Nanobody design against an AB hydrolase-1 domain-containing protein

The target was an AB hydrolase-1 domain-containing protein from Candidatus Curtissbacteria.

Target sequence: MFREKRSFKNSRGLNLLAIFEGRNRNSPAVVMCHGFGSSKDSESTSDLAQKLITSGFNVYRFDFTGCGQSEGNLDQCTPNAGLDDLSSAVRNLGKEKFALYGSSYGGFISLMYASGKKITSS

Starting nanobody (numbered sequentially, not by an antibody scheme): QVQLVESGGGLVQPGGSLRLSCAASGSIDPAVEMGWYRQAPGEQRESVASMNRFGVTHYADSVKGRFTISRDNAKNTVALQMNSLKPEDTAVYYCHAIVQEGLTFHLYWGQGTQVTVSS

Predicted starting complex, target first:
Amino acid sequence: MFREKRSFKNSRGLNLLAIFEGRNRNSPAVVMCHGFGSSKDSESTSDLAQKLITSGFNVYRFDFTGCGQSEGNLDQCTPNAGLDDLSSAVRNLGKEKFALYGSSYGGFISLMYASGKKITSS
Amino acid sequence: QVQLVESGGGLVQPGGSLRLSCAASGSIDPAVEMGWYRQAPGEQRESVASMNRFGVTHYADSVKGRFTISRDNAKNTVALQMNSLKPEDTAVYYCHAIVQEGLTFHLYWGQGTQVTVSS
Repeated sequence: MFREKRSFKNSRGLNLLAIFEGRNRNSPAVVMCHGFGSSKDSESTSDLAQKLITSGFNVYRFDFTGCGQSEGNLDQCTPNAGLDDLSSAVRNLGKEKFALYGSSYGGFISLMYASGKKITSS
Repeated sequence: QVQLVESGGGLVQPGGSLRLSCAASGSIDPAVEMGWYRQAPGEQRESVASMNRFGVTHYADSVKGRFTISRDNAKNTVALQMNSLKPEDTAVYYCHAIVQEGLTFHLYWGQGTQVTVSS
């Protein structure tokens, strides 16, 4: 078992906080993107992280701009800010392979990061 | 499999300029992100510049105002214009790309190109 507290700067110079946690460093990594106004430390985020770790994943969870222990204000938690934060988190993770998990706001950011296309309603 | 092919490195005097280029072969879609890292002898590899497919850029503080990253998504290429070069910029420069493959994301690295800034 390992648990690493990390900090890193996004492209706008704001310091963001993360936790990288798992059983075996060679296991697949999942980056968790929390919902609007939530944090990496919310009960729901923490509970899911432990379930993922038990299932054999490493988990990287971070606080978006203006959320949790990260710098900034909640009104700065925009789609563009979220994309910048996620890109910066991936650089800090430093793994050659990872998957994304996101809920609500974090779900939007994850989808925009992944596809680069808007999702149609069809 | 994606392969990254770098070019443009070399020897230049302080204050000079170089342009690095990198092309991704084997990829059918634009990379989620492309960019450049560098590693000097005895140092850790550090991010220099990157750009996502929407044109959002990141620059290391040490290169802001001197380096400019650009992409051509249709050709899956990235370039780094390096101006006002300093001896401290001497390093092996690695192209990198983040490519989505199914439900996961993969980082690919080039072999590196040497940039030497010396009188």

Every structure and outcome below was a computed prediction, with no binding measurements behind it.

Variant 1 changed Ile98 to Gly in the nanobody's CDR3. The starting design could not be placed reliably on the target, so Ile98 had no identifiable partners. The change was predicted to diminish binding, and the starting sequence remained the current lead. The glycine version had no reliable placement either, leaving no contacts to explain the result. Removing a branched hydrophobic side chain may simply have loosened the base of the loop.

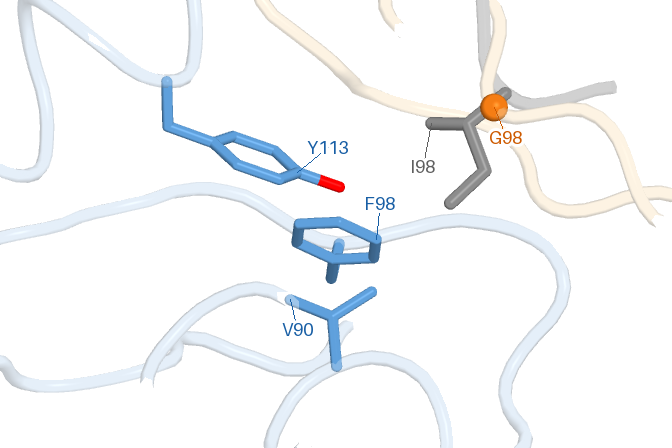
Ile98 to Gly, with the old side chain in gray, the new residue in orange, and target residues Val90, Phe98 and Tyr113 in blue. Each close-up shows one of several predicted models, with close polar atoms joined by dashes; only those that persist from model to model count as bonds in the text.

Variant 2 changed Arg53 to Phe in CDR2, putting an aromatic ring in place of a positive charge whose partners were unknown. Predicted binding stayed about the same, and the change was not kept. There was still no convincing model of the complex, so extra hydrophobic surface at this spot was apparently not enough to anchor the loop.

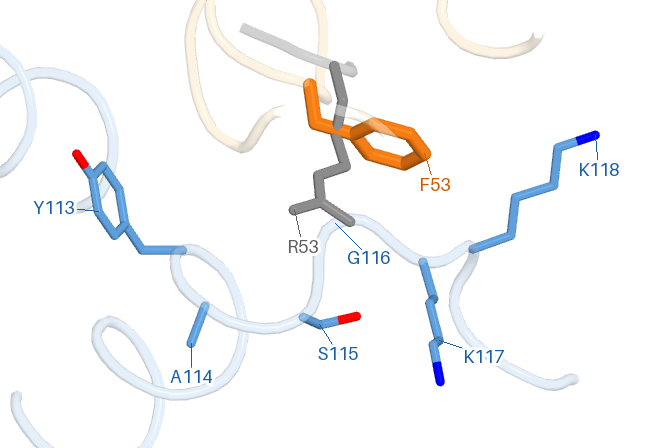
Arg53 to Phe, shown with the target stretch from Tyr113 to Lys118.

Variant 3 changed the next CDR2 residue, Phe54 to Met, again with no established contacts for the old side chain. The calculation neither favored nor disfavored it, and the current lead stood. Methionine kept the position hydrophobic while making it more flexible, but the nanobody's position on the target remained uncertain.

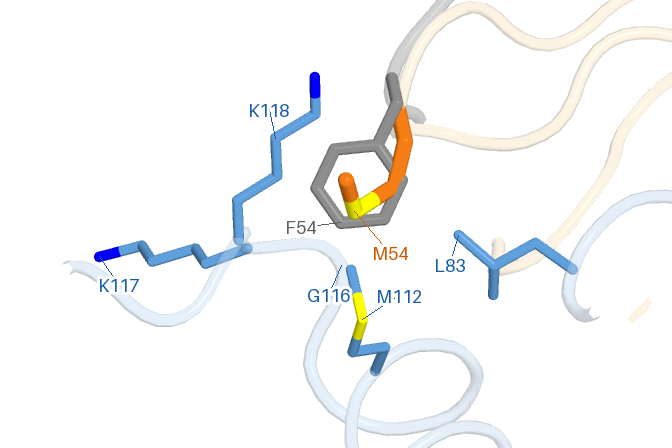
Phe54 to Met, shown with target Leu83, Met112, Gly116, Lys117 and Lys118.

Variant 4 changed Phe105 to Val in CDR3, replacing a large ring, not yet assigned any partners, with a short branched side chain. The calculation disfavored it, so Phe105 stayed. Neither version gave a dependable complex. The result suggested that the ring's size or shape was useful, without showing what it touched.

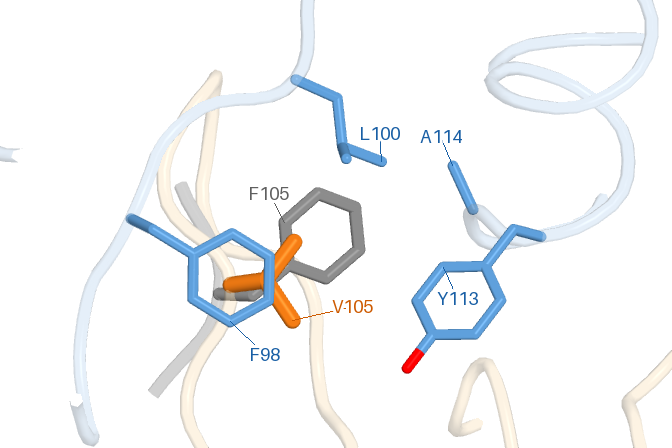
Phe105 to Val, shown with target Phe98, Leu100, Tyr113 and Ala114.

Variant 5 changed Asn52 to Leu in CDR2, where the small polar amide had no defined contacts. This was predicted to boost binding greatly, and the variant became the current lead. The nanobody now took up a well-defined position, with Leu52 resting against Leu83, Ser87 and Tyr113 on the target's helices. A leucine and a tyrosine ring present a largely nonpolar surface, and asparagine probably offered too little hydrocarbon to pack against it. Filling that one spot appeared to let the rest of the interface settle.

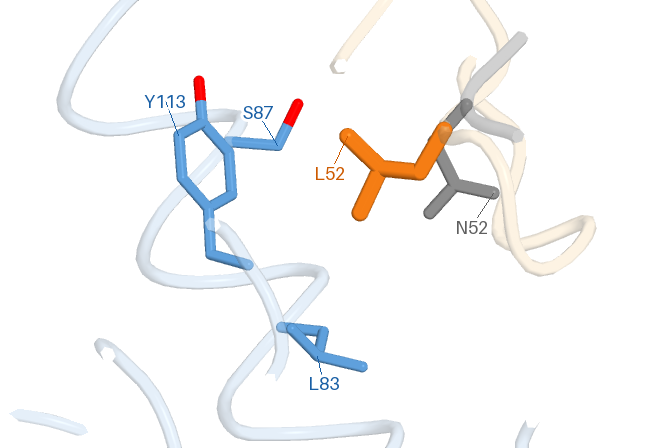
Asn52 to Leu, shown with target Leu83, Ser87 and Tyr113.

Variant 6 changed Leu107 to Arg in CDR3. The leucine had lain against target Glu96, and the two residues were also hydrogen-bonded through their backbones. The calculation favored the change, and Arg107 joined Leu52 in the current lead. Arginine preserved the Glu96 contacts and added hydrogen bonds to the backbone of target Val90 and Lys95. Its long side chain and guanidinium tip probably suited the carbonyl oxygens available where the target's helix gave way to a loop. The gain came despite the loss of a salt bridge between nanobody Glu33 and target Arg91.

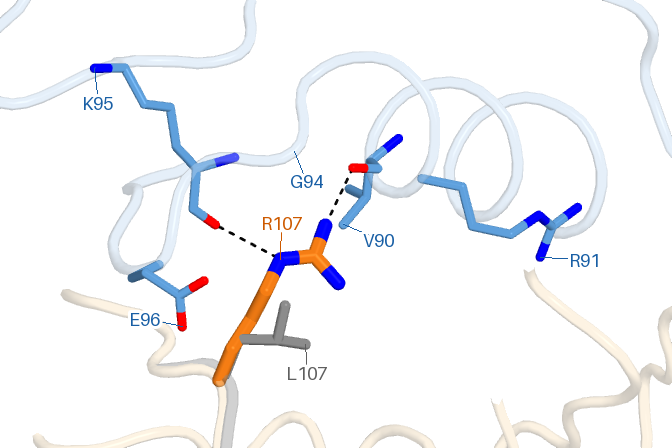
Leu107 to Arg, shown with target Val90, Arg91, Gly94, Lys95 and Glu96.

Variant 7 combined Phe54 to Leu in CDR2 with Thr104 to Leu and His106 to Arg in CDR3. Phe54 had only grazed target Met112, Thr104 had brushed target Lys97, Phe98 and Ala99, and His106 had leaned on that same lysine. Together the changes were predicted to boost binding, and all three entered the current lead. Leu54 nestled among target Leu83, Met112, Gly116, Lys117 and Lys118, while Leu104 sat against target Ala99. Arg106 still lay along target Lys97, bringing like charges close, and nanobody Ser50 lost its hydrogen bond to target Arg91. Better packing by the leucines plausibly outweighed those costs, although no single change could be credited.

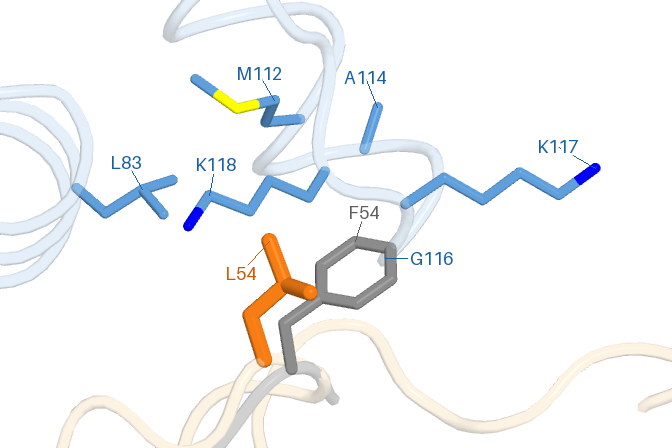
Phe54 to Leu, shown with target Leu83, Met112, Ala114 and Gly116 through Lys118.

Variant 8 changed Glu33 to Pro in CDR1, along with Leu54 to Val and Phe105 to Val. Glu33 had hydrogen-bonded to target Ser87, and Leu54 had occupied the patch just described. Phe105 had paired its backbone with target Phe98 while packing against that residue and target Leu100, Tyr113 and Ala114. The combination was strongly disfavored and was dropped. No reliable complex remained. Proline could not supply the glutamate's hydrogen bond, and both valines shortened well-packed side chains, so any of the three could have contributed. Valine at 105 had already been disfavored alone in variant 4.

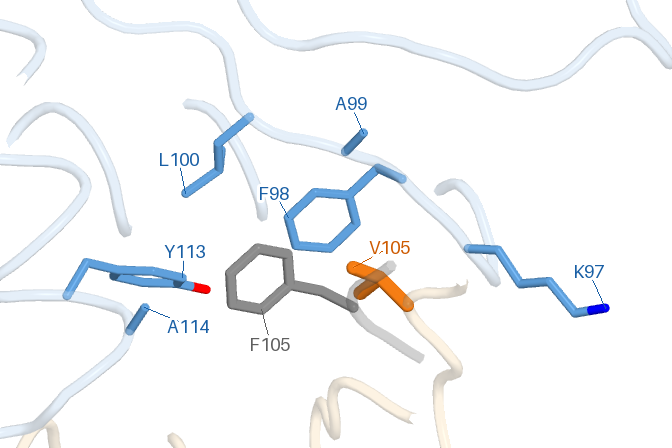
Phe105 to Val, with the variant laid onto the earlier design's pose beside target Lys97 through Leu100, Tyr113 and Ala114.

Variant 9 changed Leu52 to Gln, Arg53 to Lys and Leu104 to Asp. Leu52 had contacted target Leu83, Ser87 and Tyr113, Arg53 had hydrogen-bonded to the backbone of target Ser115 and rested on Gly116, and Leu104 had covered target Ala99. Predicted binding was essentially unchanged, so the current lead was retained. Gln52 still packed against target Leu83 and Tyr113 and added a hydrogen bond to the Leu83 backbone. Lys53 bonded to the backbone of target Ala114 and lay against Ser115 and Gly116, Asp104 made only glancing contacts, and nanobody Glu33 gained packing with target Tyr113. Glutamine, a methylene longer than asparagine, seemed able to do much of leucine's job, though gains and losses among the changes may have cancelled.

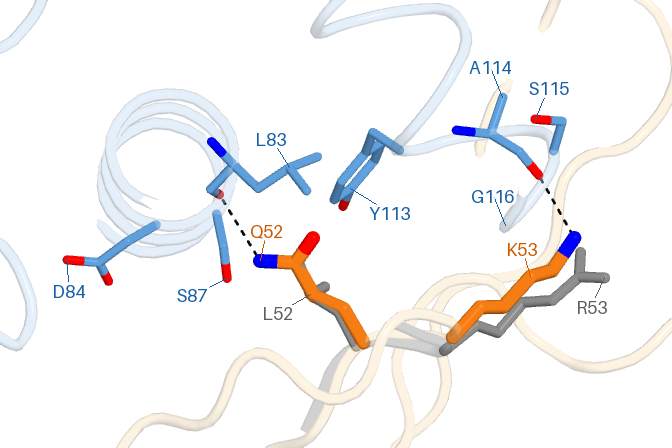
Leu52 to Gln and Arg53 to Lys, shown with target Leu83, Asp84, Ser87 and Tyr113 through Gly116.

Variant 10 changed Arg53 to Ala, cutting back the side chain that reached target Ser115 and Gly116. The calculation was largely indifferent, and Arg53 stayed. Alanine lost the hydrogen bond and only skimmed target Gly116. That bond was therefore probably worth little, perhaps because water could satisfy the same groups about as well.

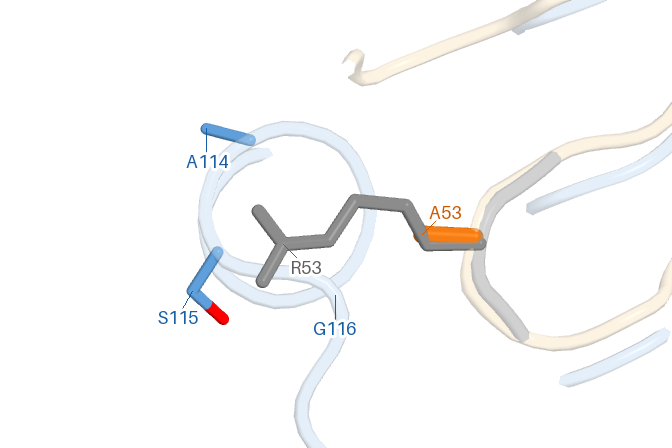
Arg53 to Ala, shown with target Ala114, Ser115 and Gly116.

Variant 11 changed Arg106 to Glu, reversing the charge of a residue that lay against the positively charged target Lys97. It made no appreciable difference to predicted binding and was not adopted. Glu106 still packed against the lysine and removed the like-charge pairing, but no salt bridge appeared. Contact along the side chains seemed to matter more here than the charges at their tips.

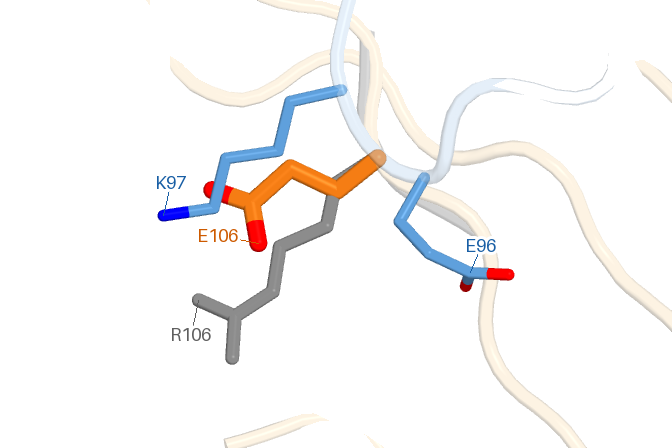
Arg106 to Glu, shown with target Glu96 and Lys97.

Variant 12 changed Val56 to Leu and Thr57 to Ile in CDR2, plus Arg107 to Lys. Val56 had sat against target Leu83 and Asp84, Thr57 had just reached target Ser11, and Arg107 had bonded to the backbone of target Val90, Lys95 and Glu96. The set was predicted to diminish binding, and the current lead held. Leu56 kept the same partners, whereas Ile57 had no lasting contact. Lys107 retained the bonds to Val90 and Glu96 but merely rested against Lys95. Packing also disappeared between nanobody Val32 and target Ala114, nanobody Ser47 and target Arg91, and nanobody Leu52 and target Ser87, although nanobody Ser50 regained its bond to Arg91. Lysine may have bridged the target backbone less well than arginine, but the CDR2 changes could equally have disturbed the fit.

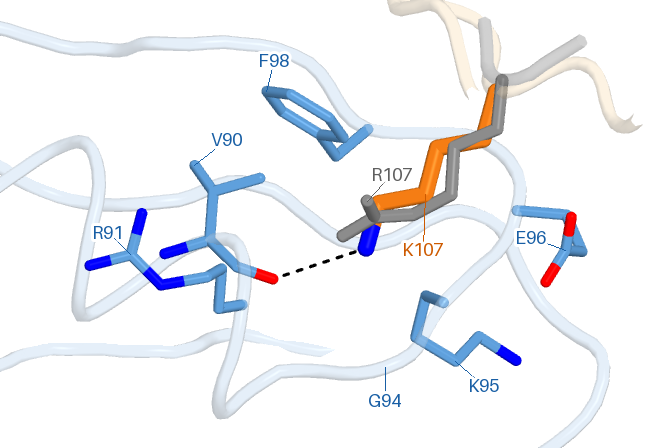
Arg107 to Lys, shown with target Val90, Arg91, Gly94 through Glu96 and Phe98.

Variant 13 changed Thr57 to Asn, Leu104 to Met and Arg106 to Val. The old residues had, respectively, brushed target Ser11, covered target Ala99 and lain along target Lys97. The calculation disfavored this variant, and none of it was carried forward. Asn57 gained a backbone hydrogen bond with target Ser11, Met104 shifted onto target Lys97 and Phe98, and Val106 stayed against Lys97. Meanwhile, nanobody Leu54 lost contact with target Leu83. The new peripheral contacts may have been a poor trade for that hydrophobic packing, though the responsible change was not isolated.

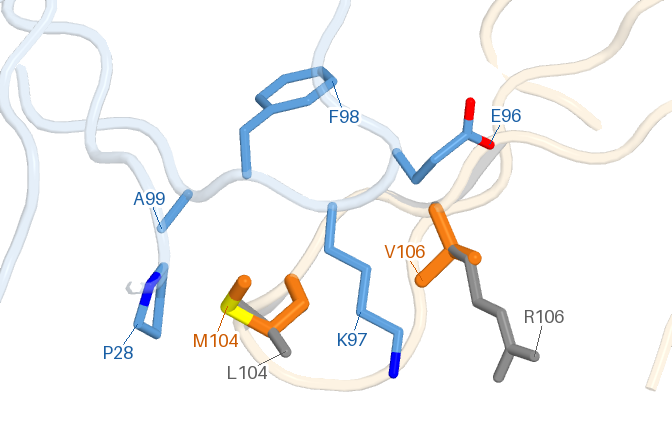
Leu104 to Met and Arg106 to Val, shown with target Pro28 and Glu96 through Ala99.

Variant 14 changed Gln100 to Phe in CDR3, where the glutamine had made only slight contact with target Ala114. Predicted binding came out about level, and Gln100 was retained. The ring did settle against the alanine, but covering so small a side chain presumably buried too little extra surface to matter.

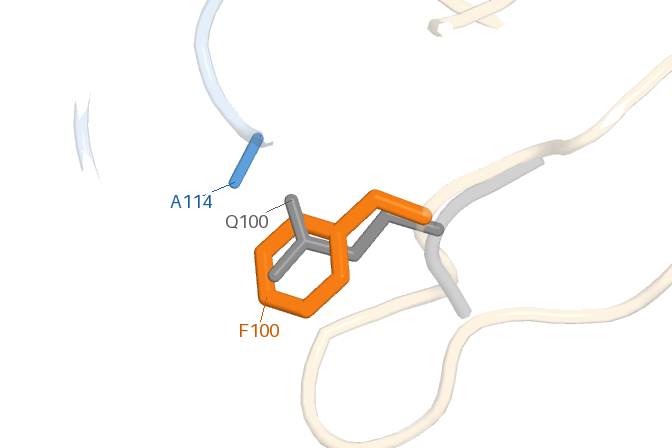
Gln100 to Phe, shown with target Ala114.

Variant 15 changed Phe105 to Ile, exchanging the ring that sat among target Phe98, Leu100, Tyr113 and Ala114 for an aliphatic side chain. This was predicted to diminish binding, so Phe105 remained. Isoleucine kept the backbone hydrogen bond and most of the packing but no longer reached Ala114. Nearby, nanobody Ile98 came away from target Phe98, and nanobody Leu104 from target Ala99. Nanobody Ser50 regained its bond to target Arg91 and the charge of Arg106 moved away from target Lys97, yet these did not compensate. Together with variant 4, this suggested that smaller, beta-branched residues underfilled the site and supported the neighboring CDR3 contacts poorly.

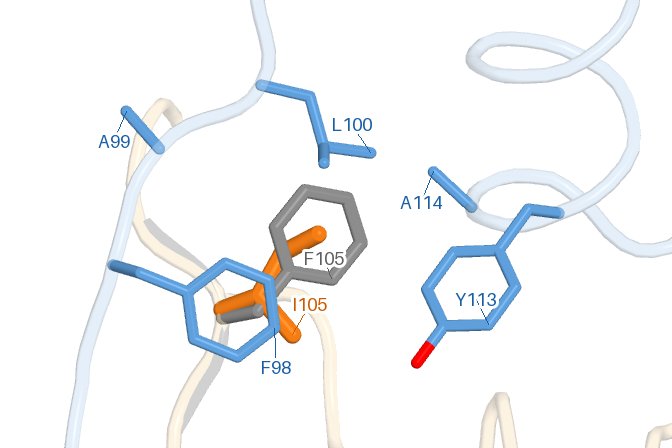
Phe105 to Ile, shown with target Phe98, Ala99, Leu100, Tyr113 and Ala114.

Variant 16 changed Glu33 to Ser, Leu52 to Trp and Ile98 to Met. Glu33 had bonded to target Ser87, Leu52 had fitted against target Leu83, Ser87 and Tyr113, and Ile98 had touched target Phe98. The calculation disfavored the combination heavily, and it was discarded. The nanobody could no longer be placed with confidence, so there were no new contacts to interpret. Tryptophan may have been too bulky for a site that accepted leucine and glutamine, but the other two changes could also have been responsible.

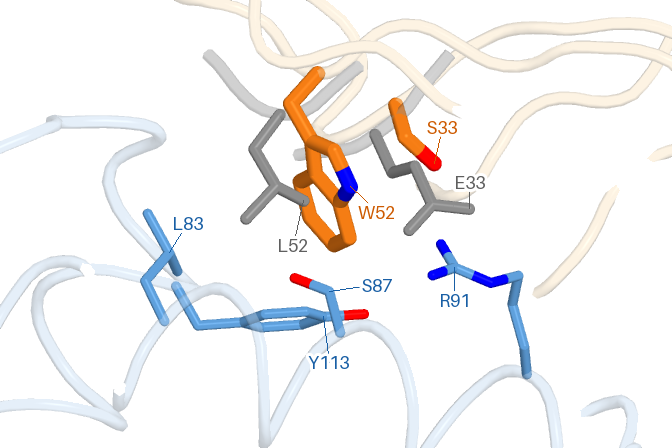
Leu52 to Trp and Glu33 to Ser, shown with target Leu83, Ser87, Arg91 and Tyr113.

The best design overall was variant 7, carrying Asn52 to Leu, Phe54 to Leu, Thr104 to Leu, His106 to Arg and Leu107 to Arg. It was strongly favored over the starting nanobody, and its interface was predicted with confidence.

Final sequence: QVQLVESGGGLVQPGGSLRLSCAASGSIDPAVEMGWYRQAPGEQRESVASMLRLGVTHYADSVKGRFTISRDNAKNTVALQMNSLKPEDTAVYYCHAIVQEGLLFRRYWGQGTQVTVSS

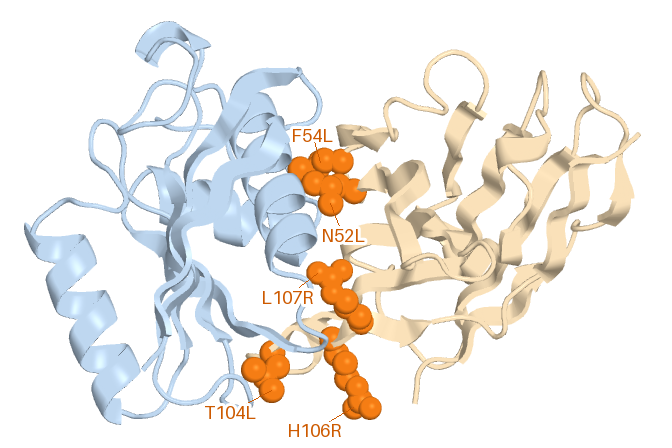
The whole final complex, with the target in pale blue, the nanobody in pale orange, and side chains that differ from the start as orange spheres.

For this target, the predictions favored a binder that covered the helical patch around Leu83 and Tyr113 with CDR2 and paired its CDR3 backbone with target Glu96 and Phe98. Single changes gave the clearest evidence for three nanobody positions. Position 52 called for a medium-sized side chain able to pack, with leucine giving the large gain and glutamine tolerated in combination. Position 105 did best with phenylalanine spanning the target's strand and helix, and position 107 with arginine donating hydrogen bonds to the target backbone. Leu54, Val56, Glu33 and Ile98 also contacted the target and looked worth keeping, on less direct evidence.

Nanobody positions 53, 100 and 106 were more forgiving, and 104 accepted aspartate in one combination, so adding a contact or adjusting a charge there bought little. The predictions argued against valine or isoleucine at 105 and glycine at 98. More tentatively, since these changes came only in groups, they also argued against tryptophan at 52, valine at 54, lysine at 107, and proline or serine at 33.